A phenylalanine stood amid the helical binding site of the target, a plasmid stabilization protein from Flavobacteriaceae, with leucines and other nonpolar side chains nearby and charged and polar residues sharing the surface. The binder was a 93-residue miniprotein that met this site mainly through its second and third helices. All structures and effects described here were computed, not measured, with each outcome drawn from a comparison of predicted interfaces.

Target sequence: MVREIIWTNNAEADLNFCFSEFLEHCESLDVTKRIFIEIYNSVSILATNAEIYKLDLLKKNNKGNIRFFEKHSYRISYLIDTKFVYILRIRPSRKEPLEF

Starting binder, the first lead: ETYKVRVKLFDKDGNEVEVSEDALNQVNKSQSLQKLVGEPDGEVITSGEAEVEKDGKTYRVTMQVLDSDGNVVEISKSLFYYLVILLEIALNQ

Folding the sequences together gives this model.
Amino acid sequence: MVREIIWTNNAEADLNFCFSEFLEHCESLDVTKRIFIEIYNSVSILATNAEIYKLDLLKKNNKGNIRFFEKHSYRISYLIDTKFVYILRIRPSRKEPLEF
Amino acid sequence: ETYKVRVKLFDKDGNEVEVSEDALNQVNKSQSLQKLVGEPDGEVITSGEAEVEKDGKTYRVTMQVLDSDGNVVEISKSLFYYLVILLEIALNQ
Repeated sequence: MVREIIWTNNAEADLNFCFSEFLEHCESLDVTKRIFIEIYNSVSILATNAEIYKLDLLKKNNKGNIRFFEKHSYRISYLIDTKFVYILRIRPSRKEPLEF
Repeated sequence: ETYKVRVKLFDKDGNEVEVSEDALNQVNKSQSLQKLVGEPDGEVITSGEAEVEKDGKTYRVTMQVLDSDGNVVEISKSLFYYLVILLEIALNQ
């Protein structure tokens, strides 16, 4: 089965925001471009292989088939529907506190 | 579509290279372009220059955003660079 990838408004806004934040910190357009082109392209496998990643434990119990994966320390969540995969949100992976 | 990009590509010798209509359409469909709602952060520009890769070759790109009347619109530098990555993706599909 092949599904169409739909970038939701929230996901595109997230990607743009994450790009801008990363560029401000990194200050290298070349590095930032490579990372974010790879993030953008990472969703293409979901058109044919949407069920390869883990269920999103924080959302899935009542919301259908919501899954996530990580690319370049960004978490990408998506929803599997009959004909579509909706890219839902993109955000930095959370960093755990370093303590004893 | 409220906004569109005006793009010029130049090879390493400075010769203008055609940009496919499919690549331009892919960029023009983006929400980041069509949602230029008044939230400019930081520096604004009317024309940006950057580099893109296509088929392993580097090109210089100039880009402007036009409104539906054909007027050049100010955009943030961050939006410009983001549109450049969308263009690079489209050029290599």

The first round made L86→V in binder helix 3, where the leucine had grazed target Y40. The predicted outcome for binding, relative to the current lead, was a loss. Valine kept no steady contact, perhaps because it was too short, and its β-branched shape is also less suited to a helix.

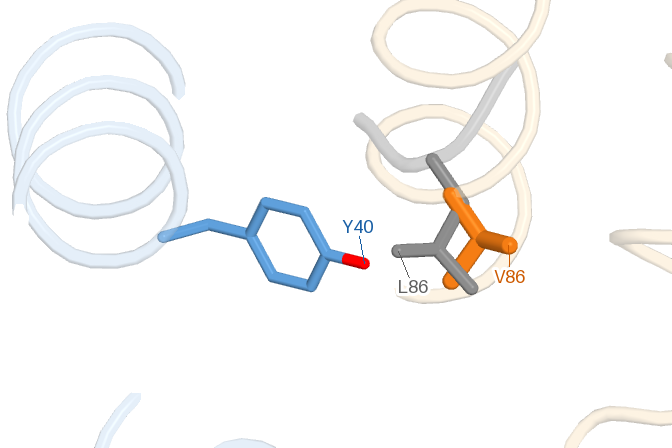
L86→V beside target Y40, with the old side chain in gray, the new one in orange and target residues in blue. Only one of the repeated predictions is pictured each time, with dashes for its possible hydrogen bonds; the discussion ignores those that don't recur across predictions.

The second round made Q26→I in helix 1, whose glutamine also lay just within reach of target Y40. Computed against the current lead, the mutation was negative for binding. Isoleucine had no lasting contact with the target, although so faint a lost interaction hardly explained the result.

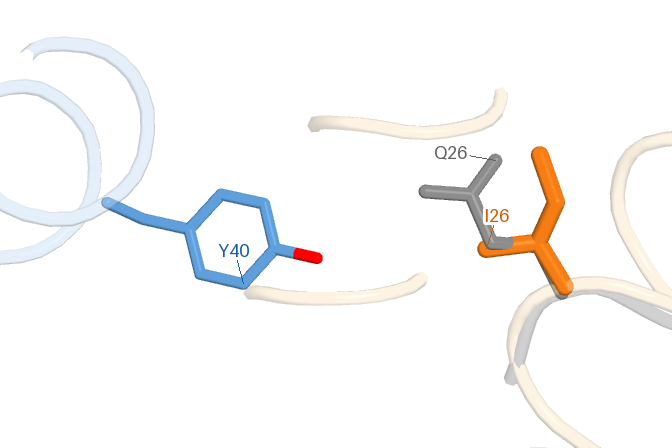
Q26→I near target Y40.

The third round paired Y81→E with I85→W in helix 3. The tyrosine had rested against target F19, L23 and L29, and the isoleucine against target F19 and K33. Of the two designs, the better predicted binder was the current lead. Tryptophan spread across target L15, F19, K33, F36 and Y40, but glutamate retained only L23. Placing a charge on a nonpolar patch may have outweighed the added packing, though neither mutation was tested alone.

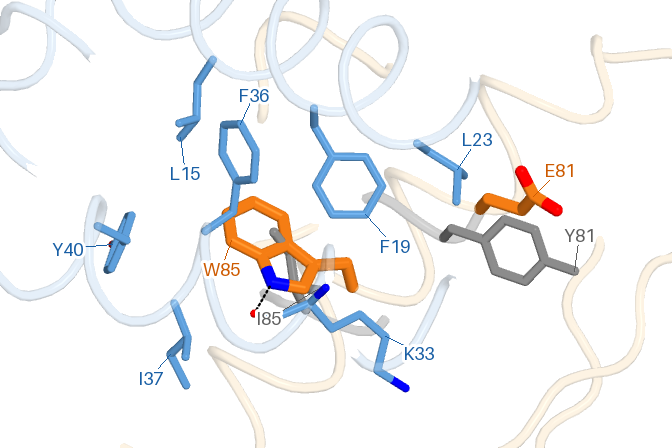
Y81→E and I85→W among target L15, F19, L23, K33, F36, I37 and Y40.

The fourth round combined E51→W in strand 2 with L79→Y in helix 3. The glutamate had formed a backbone hydrogen bond with target K33, and the leucine had brushed target N16. In this binder, the pair reduced predicted binding. Both contacts persisted and the tryptophan reached target D30, so the contacts offered no clear cause.

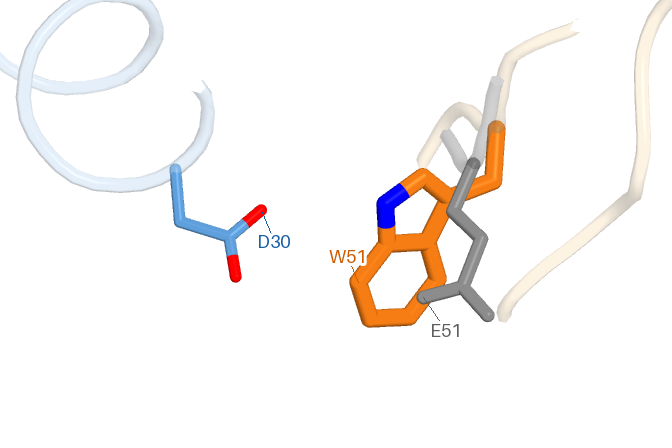
E51→W beside target D30.

The fifth round made S32→V in helix 2, replacing a serine hydrogen-bonded to target E12 and N16. The predicted result, compared with the current lead, was a large gain in binding. Valine packed against those same residues, while binder S30 and Y82 acquired hydrogen bonds to target E12. A compact nonpolar group probably fitted against the carbon portions of these polar side chains and left their tips to other partners. This variant became the current lead.

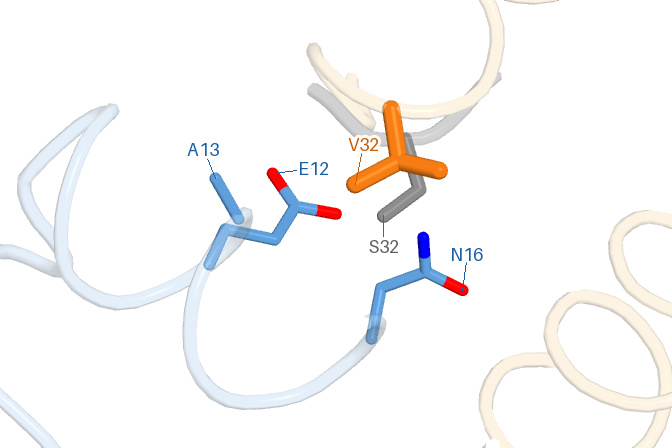
S32→V with target E12, A13 and N16.

The sixth round made V32→T, altering the valine that lay against target E12 and N16. Set against the current lead, the computed effect on binding was strongly negative. Threonine made a backbone hydrogen bond with target E12, but the packing vanished, as did the bonds from binder S30 and Y82. Since threonine and valine are nearly the same shape, the comparison suggested that nonpolar character mattered here.

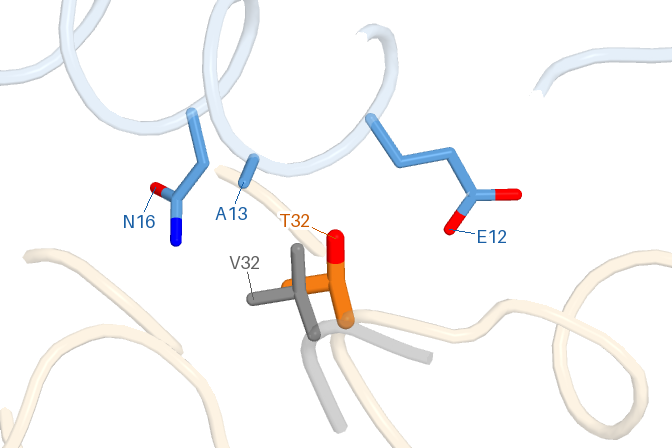
V32→T with target E12, A13 and N16.

The seventh round made V52→Y in strand 2, where valine had only skimmed target K33. Between variant and current lead, the lead was by far the better predicted binder. The variant could not be placed on the target with confidence, leaving no reliable contacts to interpret.

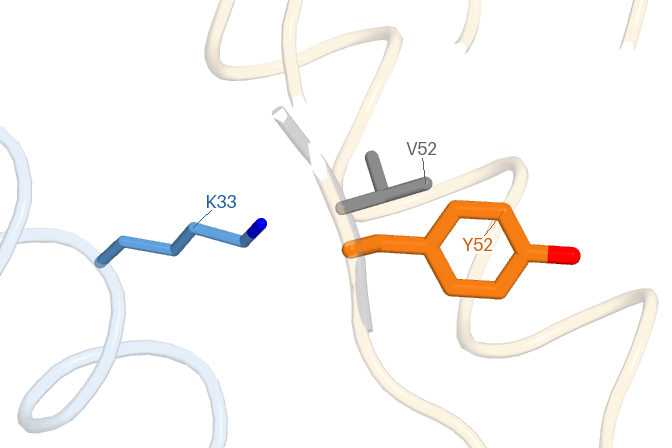
V52→Y near target K33.

The eighth round made V84→W at a helix 3 position that also lightly touched target K33. This mutation weakened modelled binding. The indole settled against target L29 and K33, but binder E51 lost its backbone hydrogen bond and binder Y82 lost its packing against target F19. The added bulk seemed to disturb existing interactions.

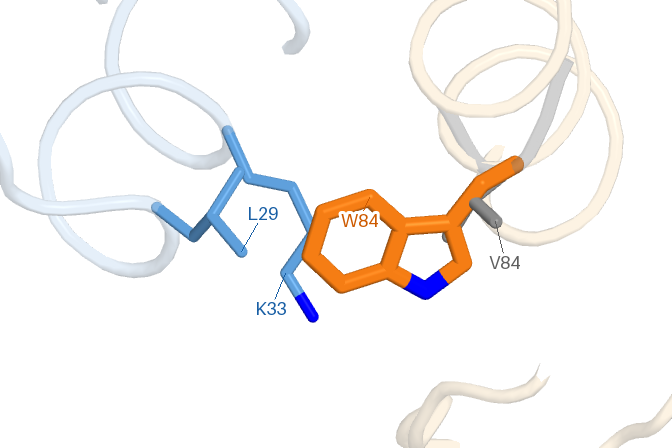
V84→W beside target L29 and K33.

The ninth round joined S78→K to I85→W in helix 3. The serine had made glancing contact with target F19 and S20, while the isoleucine sat against target F19 and K33. With the current lead as reference, the predicted binding outcome was a gain. Lysine merely brushed target S20 and E24, whereas tryptophan covered target L15, F19, K33, F36, I37 and Y40 and hydrogen-bonded to the K33 backbone. Binder Y81 lost contact with target F19, however, and binder S30 and Y82 lost their bonds to target E12. Broader packing plausibly outweighed these costs, although the credit could not be divided between the mutations. Both were carried forward.

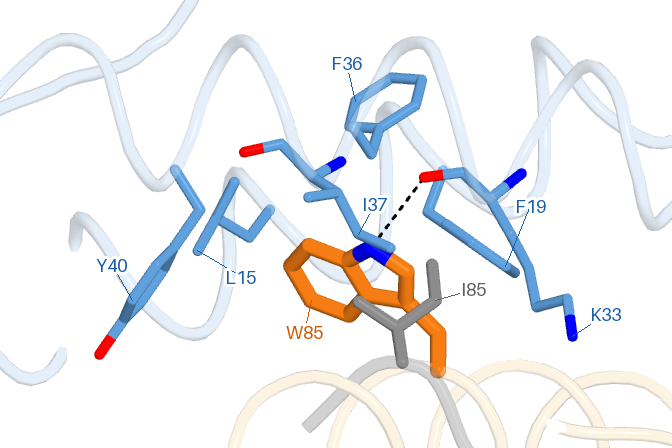
I85→W among target L15, F19, K33, F36, I37 and Y40.

The tenth round combined L36→G in helix 2 with I89→L in helix 3. The leucine had grazed target N16, and the isoleucine had leaned on target Y40. Computed against the current lead, binding was essentially flat, and the lead was retained. Glycine made no steady contact, while the new leucine met target I37 and Y40. The changes may each have been harmless or may have cancelled.

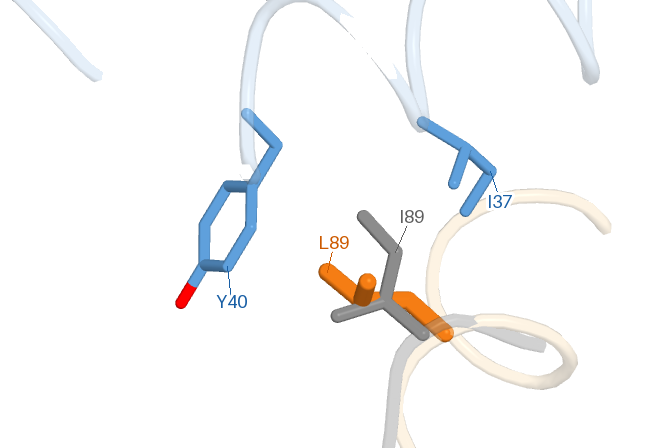
I89→L beside target I37 and Y40.

The eleventh round made Y82→M in helix 3, replacing a ring that lay across target L15, N16 and F19. Of the two designs, the current lead was expected to bind much better. Methionine kept target N16 and F19 but missed L15, and binder Q31, V32 and W85 each lost an interaction. The rigid ring had probably helped to seat the surrounding interface in a way that a flexible chain could not.

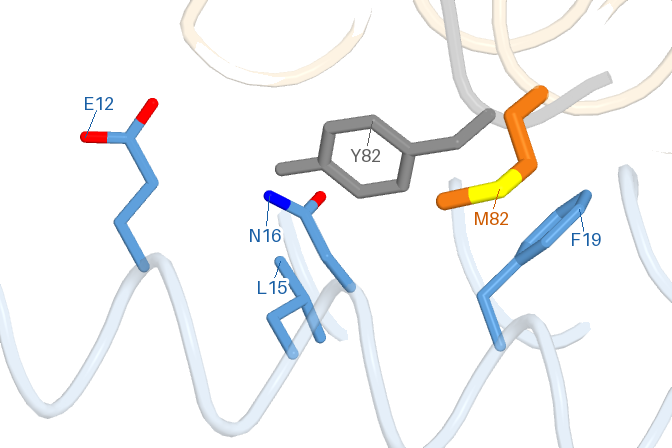
Y82→M with target E12, L15, N16 and F19.

The twelfth round made W85→L, exchanging the tryptophan that spanned target L15, F19, K33, F36, I37 and Y40. In this binder, the mutation boosted predicted binding. Leucine gave up target L15, Y40 and the hydrogen bond to the K33 backbone, yet binder Y81 regained target F19, and binder S30 and Y82 again bonded to target E12. Leucine apparently filled the hydrophobic patch without displacing its neighbours. The variant became the current lead.

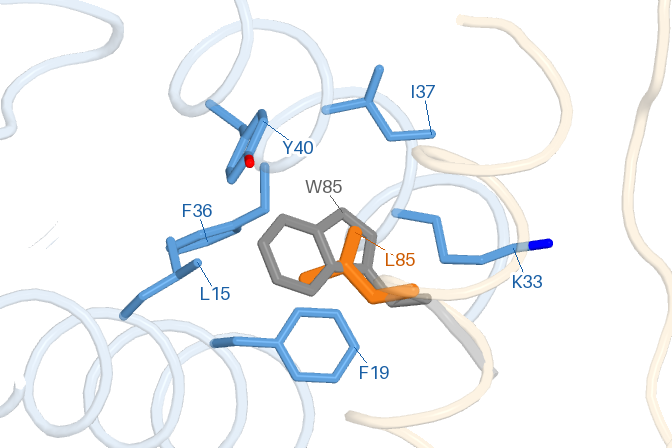
W85→L among target L15, F19, K33, F36, I37 and Y40.

The thirteenth round made V32→W, at the valine still nestled against target E12 and N16. The predicted binding outcome, relative to the current lead, was a loss. Tryptophan lay against target A13 and N16, while binder S30 and Q31 lost their hydrogen bonds with target E12. Though largely nonpolar, the ring was probably too big for this position.

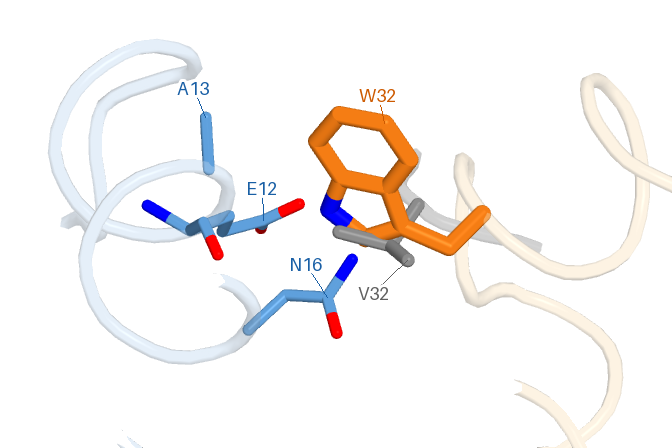
V32→W with target E12, A13 and N16.

The fourteenth round paired Y81→I with Y82→E. The first tyrosine had covered target F19, L23 and L29, and the second had touched target L15, N16 and F19 while hydrogen-bonding to E12. Compared with the current lead, the computed effect on binding was strongly negative. Isoleucine fell short of target L29, and glutamate kept only target N16 while adding a hydrogen bond to S20. Loss of aromatic surface was the likely cause, possibly compounded by repulsion from target E12.

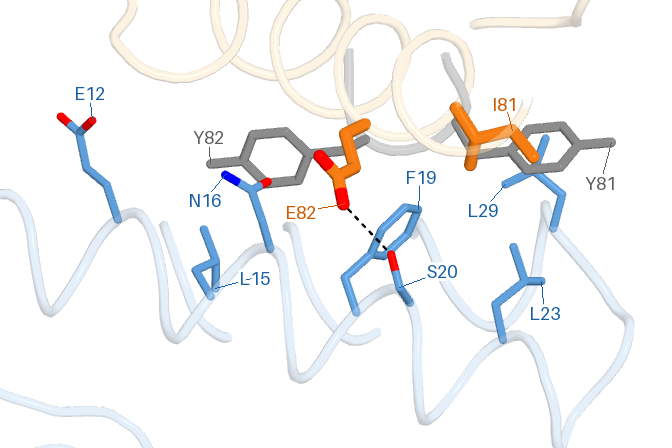
Y81→I and Y82→E among target E12, L15, N16, F19, S20, L23 and L29.

The fifteenth round made A50→F in strand 2, where alanine had faintly touched target L29. Neither the variant nor the current lead was clearly the better predicted binder, so the lead stood. The ring found no steady partner on the target, which probably explained why it added nothing.

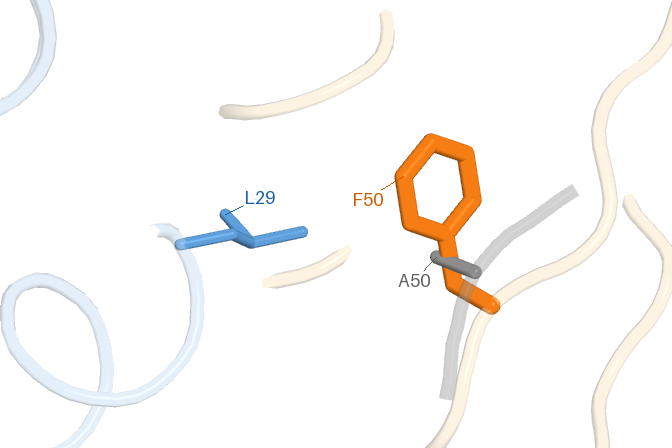
A50→F near target L29.

The sixteenth round combined Y81→I with V84→Q. The tyrosine had rested on target F19, L23 and L29, and the valine had skimmed target K33. Together the mutations reduced predicted binding. Isoleucine held only target F19, glutamine just reached target L29 and K33, and binder S30 and Y82 lost their bonds to target E12. The result again hinted at the value of a ring at binder position 81, without isolating it.

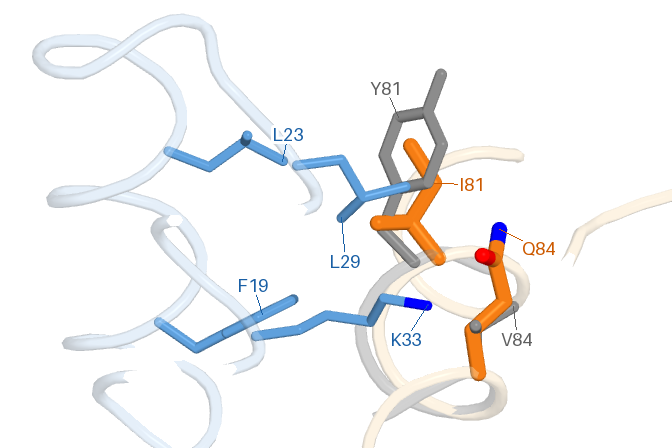
Y81→I and V84→Q with target F19, L23, L29 and K33.

The seventeenth round made L86→F, at a leucine now in slight contact with target E12. Against the current lead, the predicted binding outcome was a wash, and the mutation was not kept. Phenylalanine packed against target Y40 to no evident benefit. Taken with the earlier valine, this suggested that the position tolerated a larger side chain better than a shorter, β-branched one.

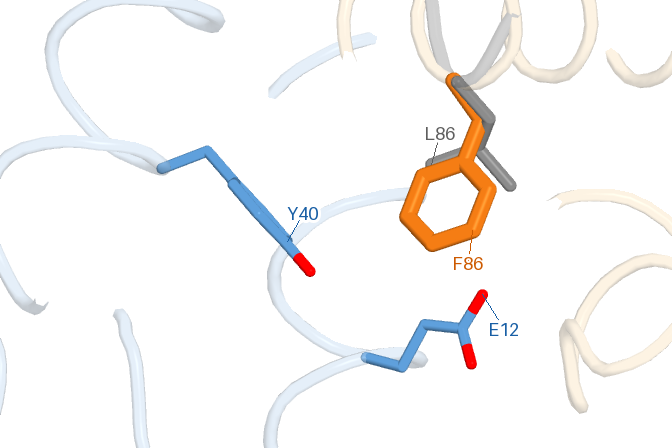
L86→F with target E12 and Y40.

The best design overall was the lead from the twelfth round. It differed from the start by S32→V, S78→K and I85→L, and was predicted to bind far better.

Final sequence: ETYKVRVKLFDKDGNEVEVSEDALNQVNKSQVLQKLVGEPDGEVITSGEAEVEKDGKTYRVTMQVLDSDGNVVEISKKLFYYLVLLLEIALNQ

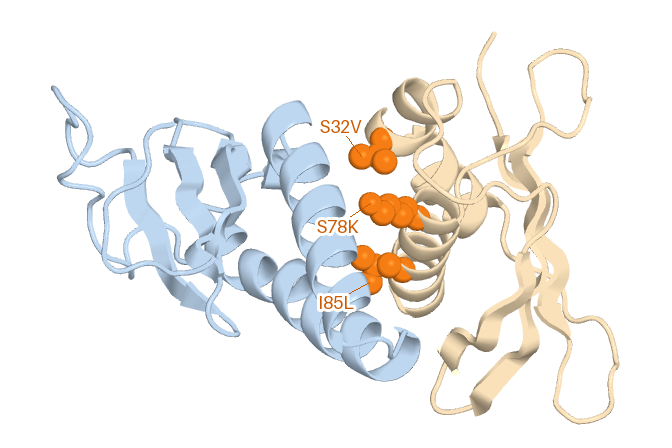
The whole final complex, with the target in pale blue, the binder in pale orange and the side chains that differ from the start as orange spheres.

The predictions favored a binder that laid helix 3 across the hydrophobic surface around target F19. Tyrosine suited binder position 82, where it combined packing with a hydrogen bond to target E12, and appeared to suit position 81, over target F19, L23 and L29. At binder position 85, leucine was preferred to tryptophan for meeting target F19, K33, F36 and I37. Binder E88 supplied a salt bridge to target K33, though it was never varied, and an aliphatic residue at binder position 89 covered target I37 and Y40. On helix 2, the predictions favored a small nonpolar residue at position 32 against target E12 and N16, with binder S30 and Q31 hydrogen-bonding alongside. They disfavored replacing the two tyrosines, putting a hydroxyl or a large ring at position 32, shortening position 86, and adding bulky aromatics at positions 52 or 84.